The target is an HTH LytTR-type domain-containing protein from Salinivirgaceae.

Target sequence: MAKDNKLGSLKMRCEYNQISVPFETIMYIESNKEYVTVHTPREKIVCNTPLRLLLYELPQNLFIQTHRNYVVAISQIEALEPSRITLINKEKVPLSKSFRKPLIDTLMEMGVIDRGF

Starting minibinder: QLSLASRSLVLYAIIAAMMAMAGKSAEEIRKELRRRGKLSKDFKRHAKKFDKMSDEKLEALIEKAKTTTAEEQDELLKFLEELLQ

The two are predicted to dock like this:
């Protein structure tokens, strides 16, 4: 009881509430100016906080940035294309040129992909 | 510091746990883990180990991963090594 240890949750302050989103439900996070949208299978959670602050809260072994305005759960990546990432649910998320090499290098270092797959 | 093989094994197990927490069945989890085994040699080795694992051992691993934070890689790795022998 003293330890309800879970995989963990993204904690955000959103207007009147603190919202906690379990990491396993997050497919990707999108930034829209002053807001982020956290995409989960059940819902989209909009929160008035900048993406850059959330990056400190996201475990680097579970999430990876694909674009200045997008962070994707590694568990949700189905395919890498030249300018986008296809998720397991078939949604597409942009992969910008400046993020492509660092993202591929990181996924290779994590053993998620080999060069040439 | 963990080796690449160990870090990738822990990540592989965490992915399985995340799917279970999202309501996926053991069969669905095994199918996705096999698909990921096609993406890298490290995941391919892990997929072979997970395919040999009984459903009971898979459930035990999932439960352990649920109670381990994303940063507690050493603890999960020790459990995995004992489970997989």
């Amino acid at each position: 009881m003293a330890k309800d240890n879970k995989l963990g949750s993204l904690k955000m302050r959103c207007e009147y509430n603190q919202i906690s989103v379990p990491f396993e439900t997050i497919m990707y996070i999108e930034s829209n100016k002053e807001y982020v949208t956290v995409h989960t299978p059940r819902e989209k959670i909009v929160c008035n906080t900048p993406l850059r602050l959330l990056l400190y809260e996201l475990p680097q072994n579970l999430f990876i940035q694909t674009h200045r305005n997008y962070v994707v759960a590694i568990s949700q990546i189905e395919a890498l294309e030249p300018s986008r990432i296809t998720l397991i649910n078939k949604e597409k998320v942009p992969l910008s040129k400046s993020f492509r090499k660092p993202l591929i290098d990181t996924l290779m270092e994590m053993g998620v992909i080999d060069r040439g797959f | 510091q963990l080796s690449l093989a160990s870090r990738s094994l822990v990540l592989y197990a965490i992915i399985a746990a995340m799917m279970a927490m999202a309501g996926k069945s053991a069969e669905e989890i095994r199918k996705e883990l096999r698909r990921r085994g096609k993406l890298s040699k490290d995941f391919k080795r892990h997929a072979k180990k997970f395919d040999k694992m009984s459903d009971e051992k898979l459930e035990a691993l999932i439960e352990k991963a649920k109670t381990t934070t994303a940063e507690e890689q050493d603890e999960l790795l020790k459990f995995l090594e004992e489970l997989l022998q």

Every structure and binding outcome here comes from computation rather than experiment.

## Step 1: R36S

Q: What does R36S, in the binder's second helix, do to predicted affinity?

A: It lowers it. R36 lies against the target's S75 and hydrogen-bonds to its backbone, whereas the variant cannot be placed reliably. Serine is probably too short to make that bond. The starting design stays.

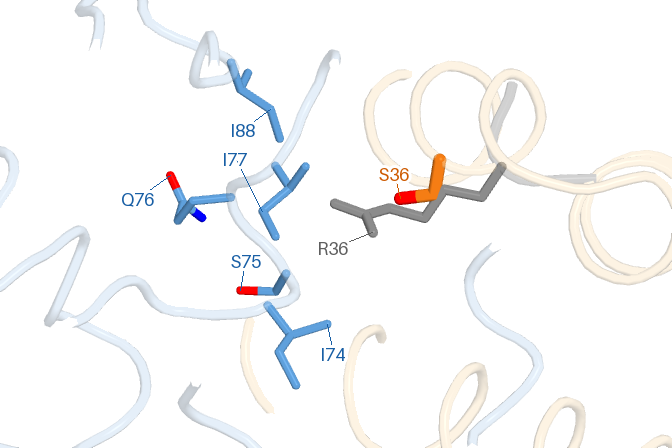
R36S near the target's I74, S75 and Q76, with the old side chain gray, the new one orange and target residues blue. Dashes in these pictures mark polar contacts in a single prediction; a bond that most other predictions lack is treated as absent in the text.

## Step 2: L39F

Q: How would binding shift if the binder took on L39F, also in its second helix?

A: It is predicted to strengthen. The backbone hydrogen bond to the target's D114 remains, and the new ring touches the target's F117. A broad aromatic side chain may fit here better than leucine. L39F is carried forward into the best design so far.

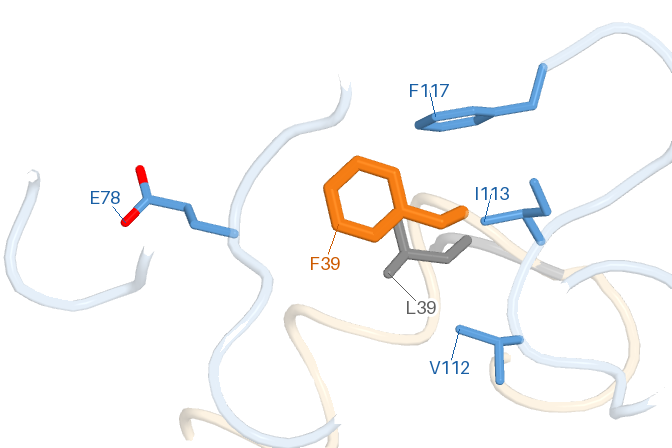
L39F with the target's E78, V112, I113 and F117.

## Step 3: R35Y

Q: With R35Y in the second helix, does the binder hold on as well as the best design so far?

A: No, it is predicted to hold on far less well. R35 rests against E78, in a target strand, and hydrogen-bonds to its backbone. The variant has no dependable binding position. Tyrosine lacks the flexibility and positive charge that probably suit this acidic neighbor, and R35 stays.

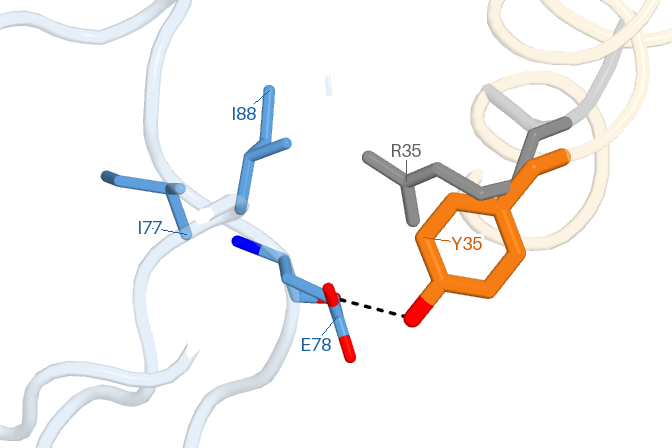
R35Y with the target's I77, E78 and I88.

## Step 4: S8L

Q: Is the S8L variant better or worse at binding than the best design so far?

A: Much worse, by prediction. S8, in the binder's first helix, sits against G111 in a target loop. With leucine, the model finds no convincing complex. Glycine lets a partner come close to its backbone, so there may be room only for a small residue. The change is dropped.

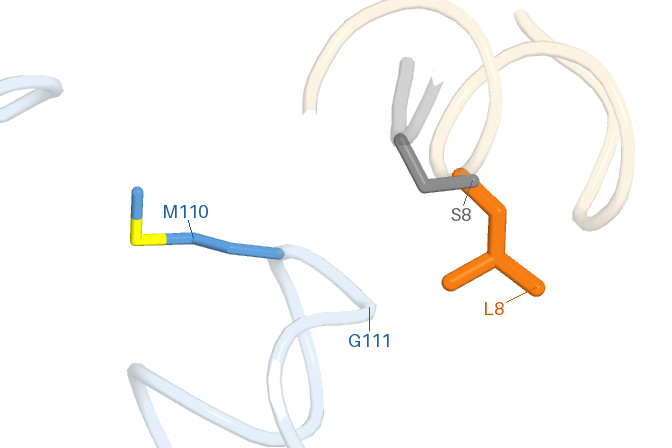
S8L laid onto the earlier design's pose, with the target's M110 and G111.

## Step 5: F43Y

Q: What effect does F43Y, in the binder's third helix, have on binding?

A: It is expected to impair it. Either ring touches the target's V112, but contacts shift elsewhere. The binder's L4 gains the target's G111, while the binder's L11 and K41 stop resting against the target's M110 and D114, respectively. The added hydroxyl may unsettle a nonpolar fit, so F43 stays.

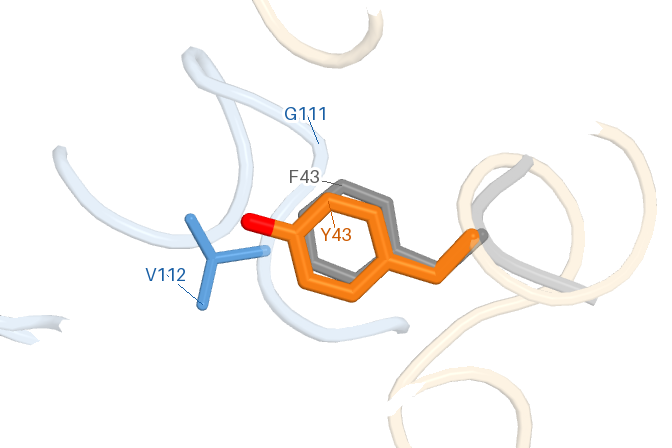
F43Y with the target's G111 and V112.

## Step 6: F39K

Q: What's the verdict on F39K?

A: Unfavorable, with much weaker predicted binding. The binder's F39 touches the target's F117 and shares a backbone hydrogen bond with D114, but the lysine variant's placement is uncertain. Lysine could make the same backbone bond, so the likely problem is a charged chain replacing a hydrophobic ring. F39 is kept.

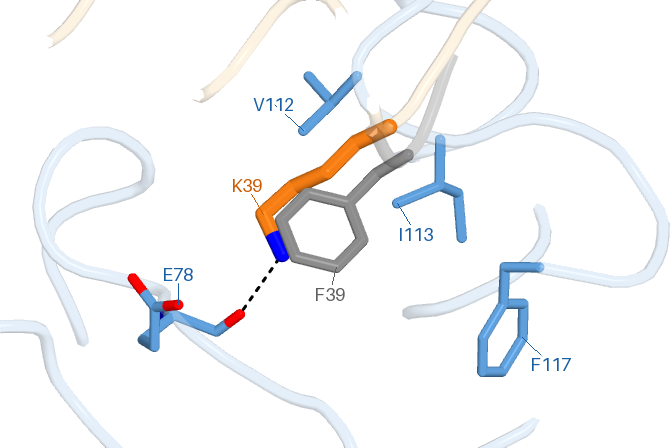
F39K with the target's E78, V112, I113 and F117.

## Step 7: F43V

Q: What does F43V do to predicted affinity?

A: It lowers it sharply. The binder's F43 reaches the target's V112, while valine leaves the complex poorly defined. Valine is hydrophobic too, but it is probably too short to fill the ring's space, and it suits helices less well. The change is discarded.

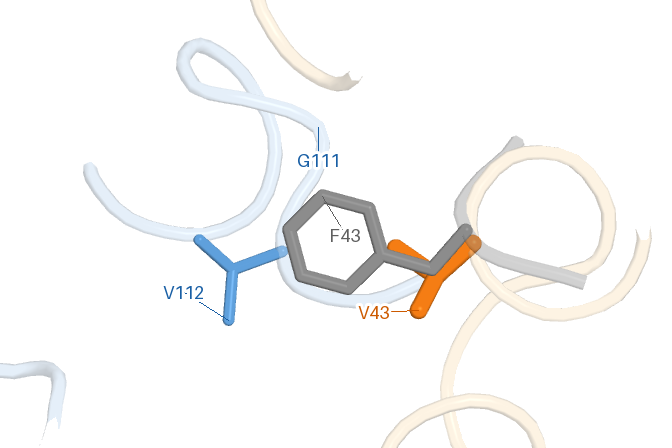
F43V with the target's G111 and V112.

## Step 8: R7H

Q: How would binding shift with R7H in the binder's first helix?

A: It would likely weaken a great deal. R7 hydrogen-bonds to the backbone of E109, near the end of a target helix. With histidine, no trustworthy arrangement emerges. Shorter and mostly uncharged, it probably cannot replace arginine's long reach. R7 remains.

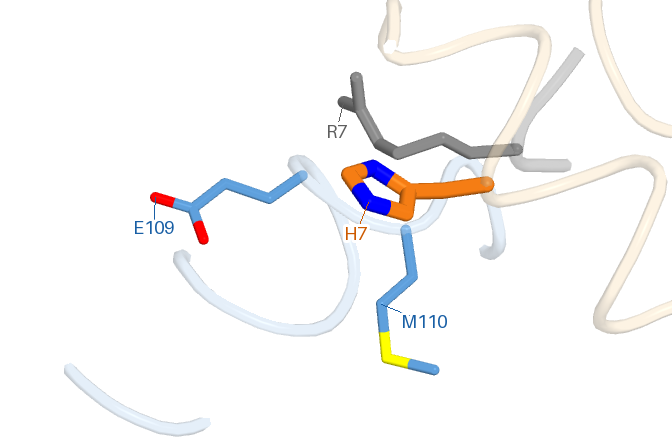
R7H with the target's E109 and M110.

## Step 9: S40Y

Q: Does the S40Y variant hold onto the target as well as before?

A: No, its predicted hold is far weaker. S40, in the loop between the binder's second and third helices, hydrogen-bonds to the backbone of the target's G111 and touches I113. The variant cannot be positioned with confidence. Tyrosine has a hydroxyl too, but on a large ring that probably overfills the spot. S40 stays.

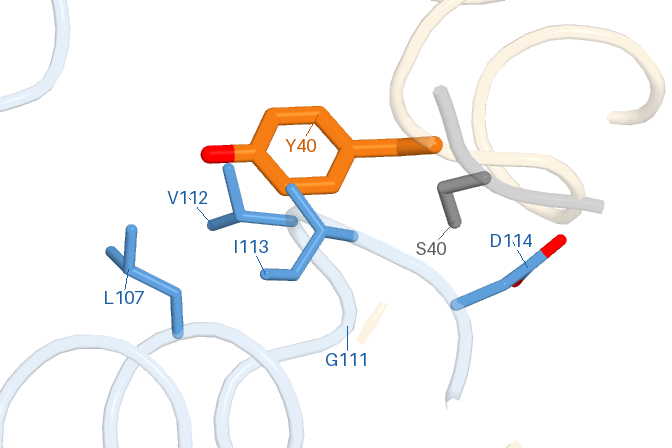
S40Y laid onto the earlier design's pose, with the target's G111, V112, I113 and D114.

## Step 10: S8Y

Q: Is the S8Y variant better or worse at binding than the best design so far?

A: It is predicted to be far worse. The binder's S8 lies against the target's G111, and tyrosine, like leucine, yields no reliable complex. Two different large residues giving the same result suggest that space is the limit. Serine is kept.

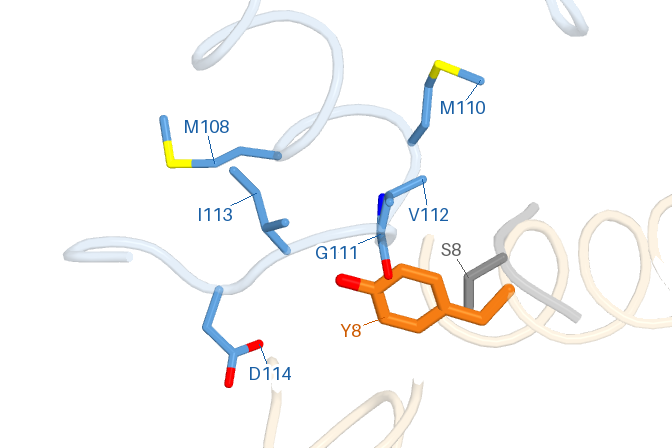
S8Y laid onto the earlier design's pose, with the target's M110, G111 and V112.

## Step 11: R36I

Q: What effect does R36I have on binding?

A: It greatly impairs modelled binding, and the binder's placement becomes uncertain. Isoleucine's side chain cannot replace the hydrogen bond from the binder's R36 to the backbone of the target's S75. Together with R36S, this suggests that the site needs a long hydrogen-bond donor. R36 stays.

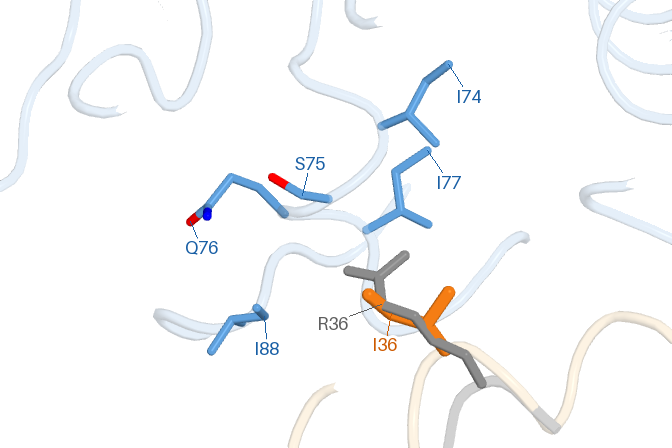
R36I with the target's I74, S75 and Q76.

## Step 12: M18Y

Q: What's the verdict on M18Y, in the binder's first helix?

A: Strongly unfavorable for predicted binding. M18 touches the target's L7 and E24, whereas tyrosine touches E24 and S75 and loses L7. The binder's L11 also leaves the target's M110, and the binder's K66 loses its backbone hydrogen bond to the target's K6. The bulky ring may push the binder out of position, and the change is dropped.

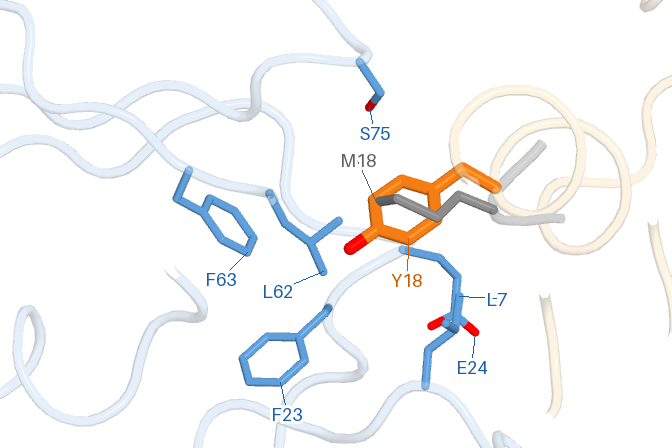
M18Y with the target's L7, E24 and S75.

## Step 13: D42E

Q: What does D42E, in the binder's third helix, do to predicted affinity?

A: It raises it. Both residues only graze the target's G111, so the contacts do not explain the gain. Glutamate keeps the charge and generally suits helices better, which may steady the binder. D42E joins L39F in the best design so far.

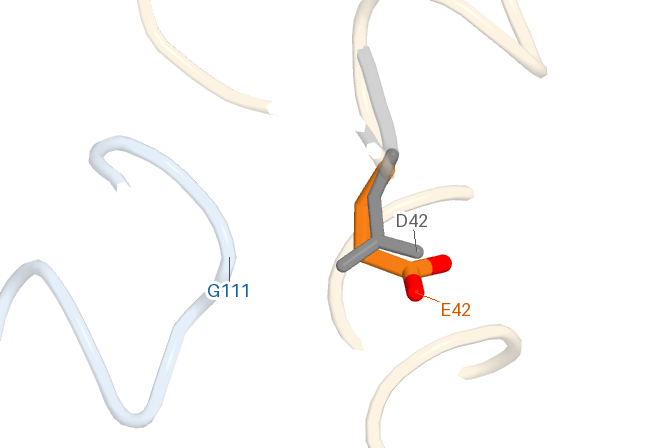
D42E with the target's G111.

## Step 14: F39Y

Q: How would binding shift if the binder took on F39Y?

A: It would probably stay about the same. Tyrosine keeps the backbone hydrogen bond to the target's D114 but no longer touches F117. That contact therefore looks dispensable, and having an aromatic ring may matter more. With no clear gain, F39 stays.

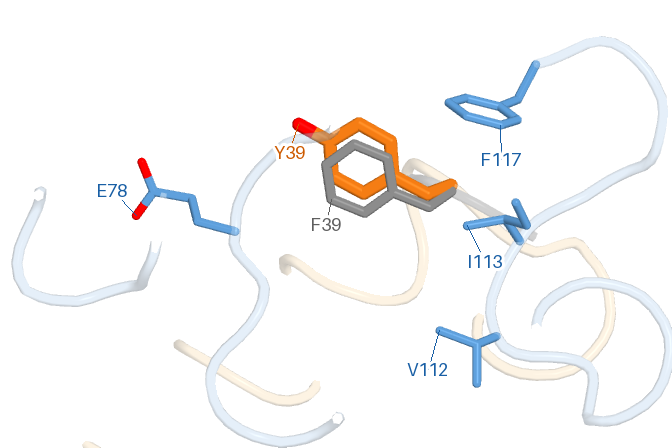
F39Y with the target's E78, V112, I113 and F117.

## Step 15: F43R

Q: Does the F43R variant hold onto the target as well as before?

A: No, it is expected to hold on much less well. Here the binder's F43 lies against the target's G111 and V112, and arginine gives no credible binding arrangement. A charge probably suits this nonpolar patch poorly. F43 is kept, its large nonpolar ring having outranked tyrosine, valine and arginine.

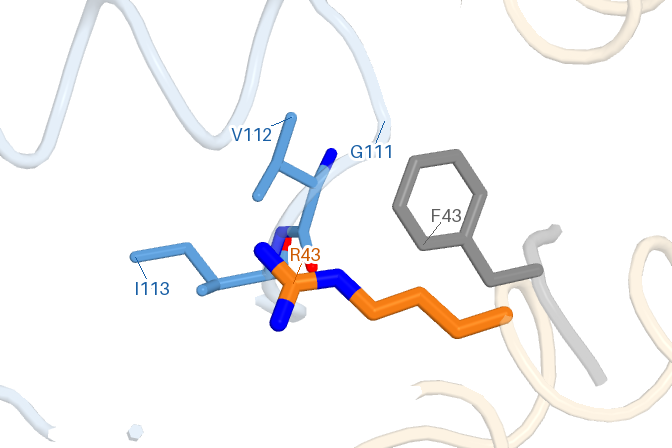
F43R laid onto the earlier design's pose, with the target's G111, V112 and I113.

## Step 16: L11E

Q: Is the L11E variant better or worse at binding than the best design so far?

A: Far worse, according to the prediction. L11, in the binder's first helix, makes a hydrophobic contact with the target's M110. With glutamate, the model cannot settle on a complex, plausibly because burying a charge against methionine is costly. L11 remains.

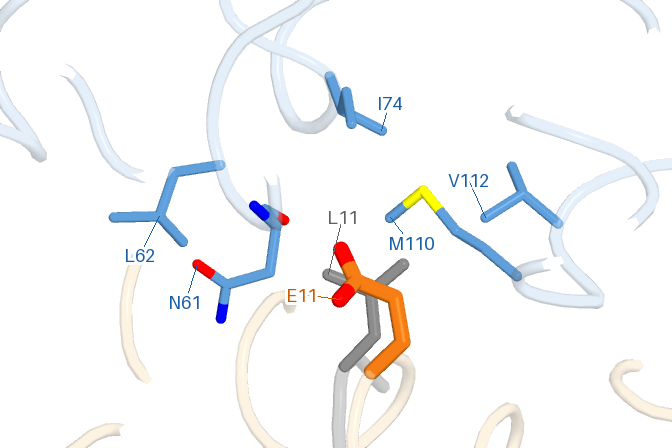
L11E with the target's L62, I74, M110 and V112.

## Step 17: M18I

Q: What effect does M18I have on binding?

A: It enhances predicted binding. At this point the binder's M18 touches the target's L7, E24 and S75, and isoleucine keeps L7 and E24 while giving up S75. Unlike tyrosine, it is compact and stays against L7, so the gain may come from a neater fit with less flexibility to lose. M18I is carried forward.

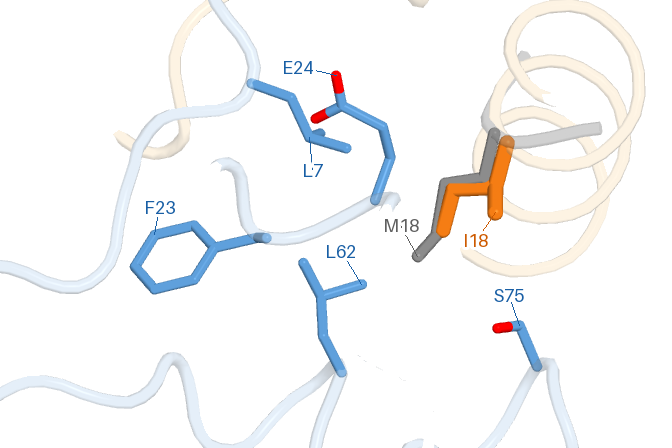
M18I with the target's L7, E24 and S75.

## What the target wants

The best design overall carries M18I+L39F+D42E. It is predicted to bind far better than the starting design, with a confidently modelled interface.

Final sequence: QLSLASRSLVLYAIIAAIMAMAGKSAEEIRKELRRRGKFSKEFKRHAKKFDKMSDEKLEALIEKAKTTTAEEQDELLKFLEELLQ

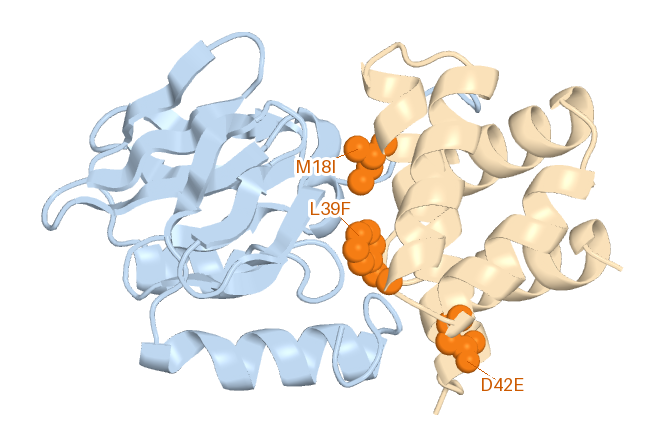
The final complex, with the target pale blue, the binder pale orange and the side chains that differ from the start as orange spheres.

The predictions favor a binder that hydrogen-bonds to the target's backbone. The binder's R7 and R36 reach the backbone of E109 and S75, and its small S40 bonds to that of G111. The backbones of the binder's F39 and K41 engage the target's D114. Arginine is also preferred to tyrosine at binder position 35, although its contact with the target's E78 is absent from the final model.

Around these bonds, the predictions favor well-fitted hydrophobic side chains on the binder: leucine at 11 against the target's M110, isoleucine at 18 against L7 and E24, and phenylalanine at 43 against V112. Binder position 39 takes either phenylalanine or tyrosine, and 42 does better with glutamate than aspartate.

They disfavor bulk at binder positions 8 and 40, tyrosine at 18, charge at 11, 39 and 43, a smaller or hydroxyl-bearing residue at 43, and shorter replacements for the arginines at 7 and 36.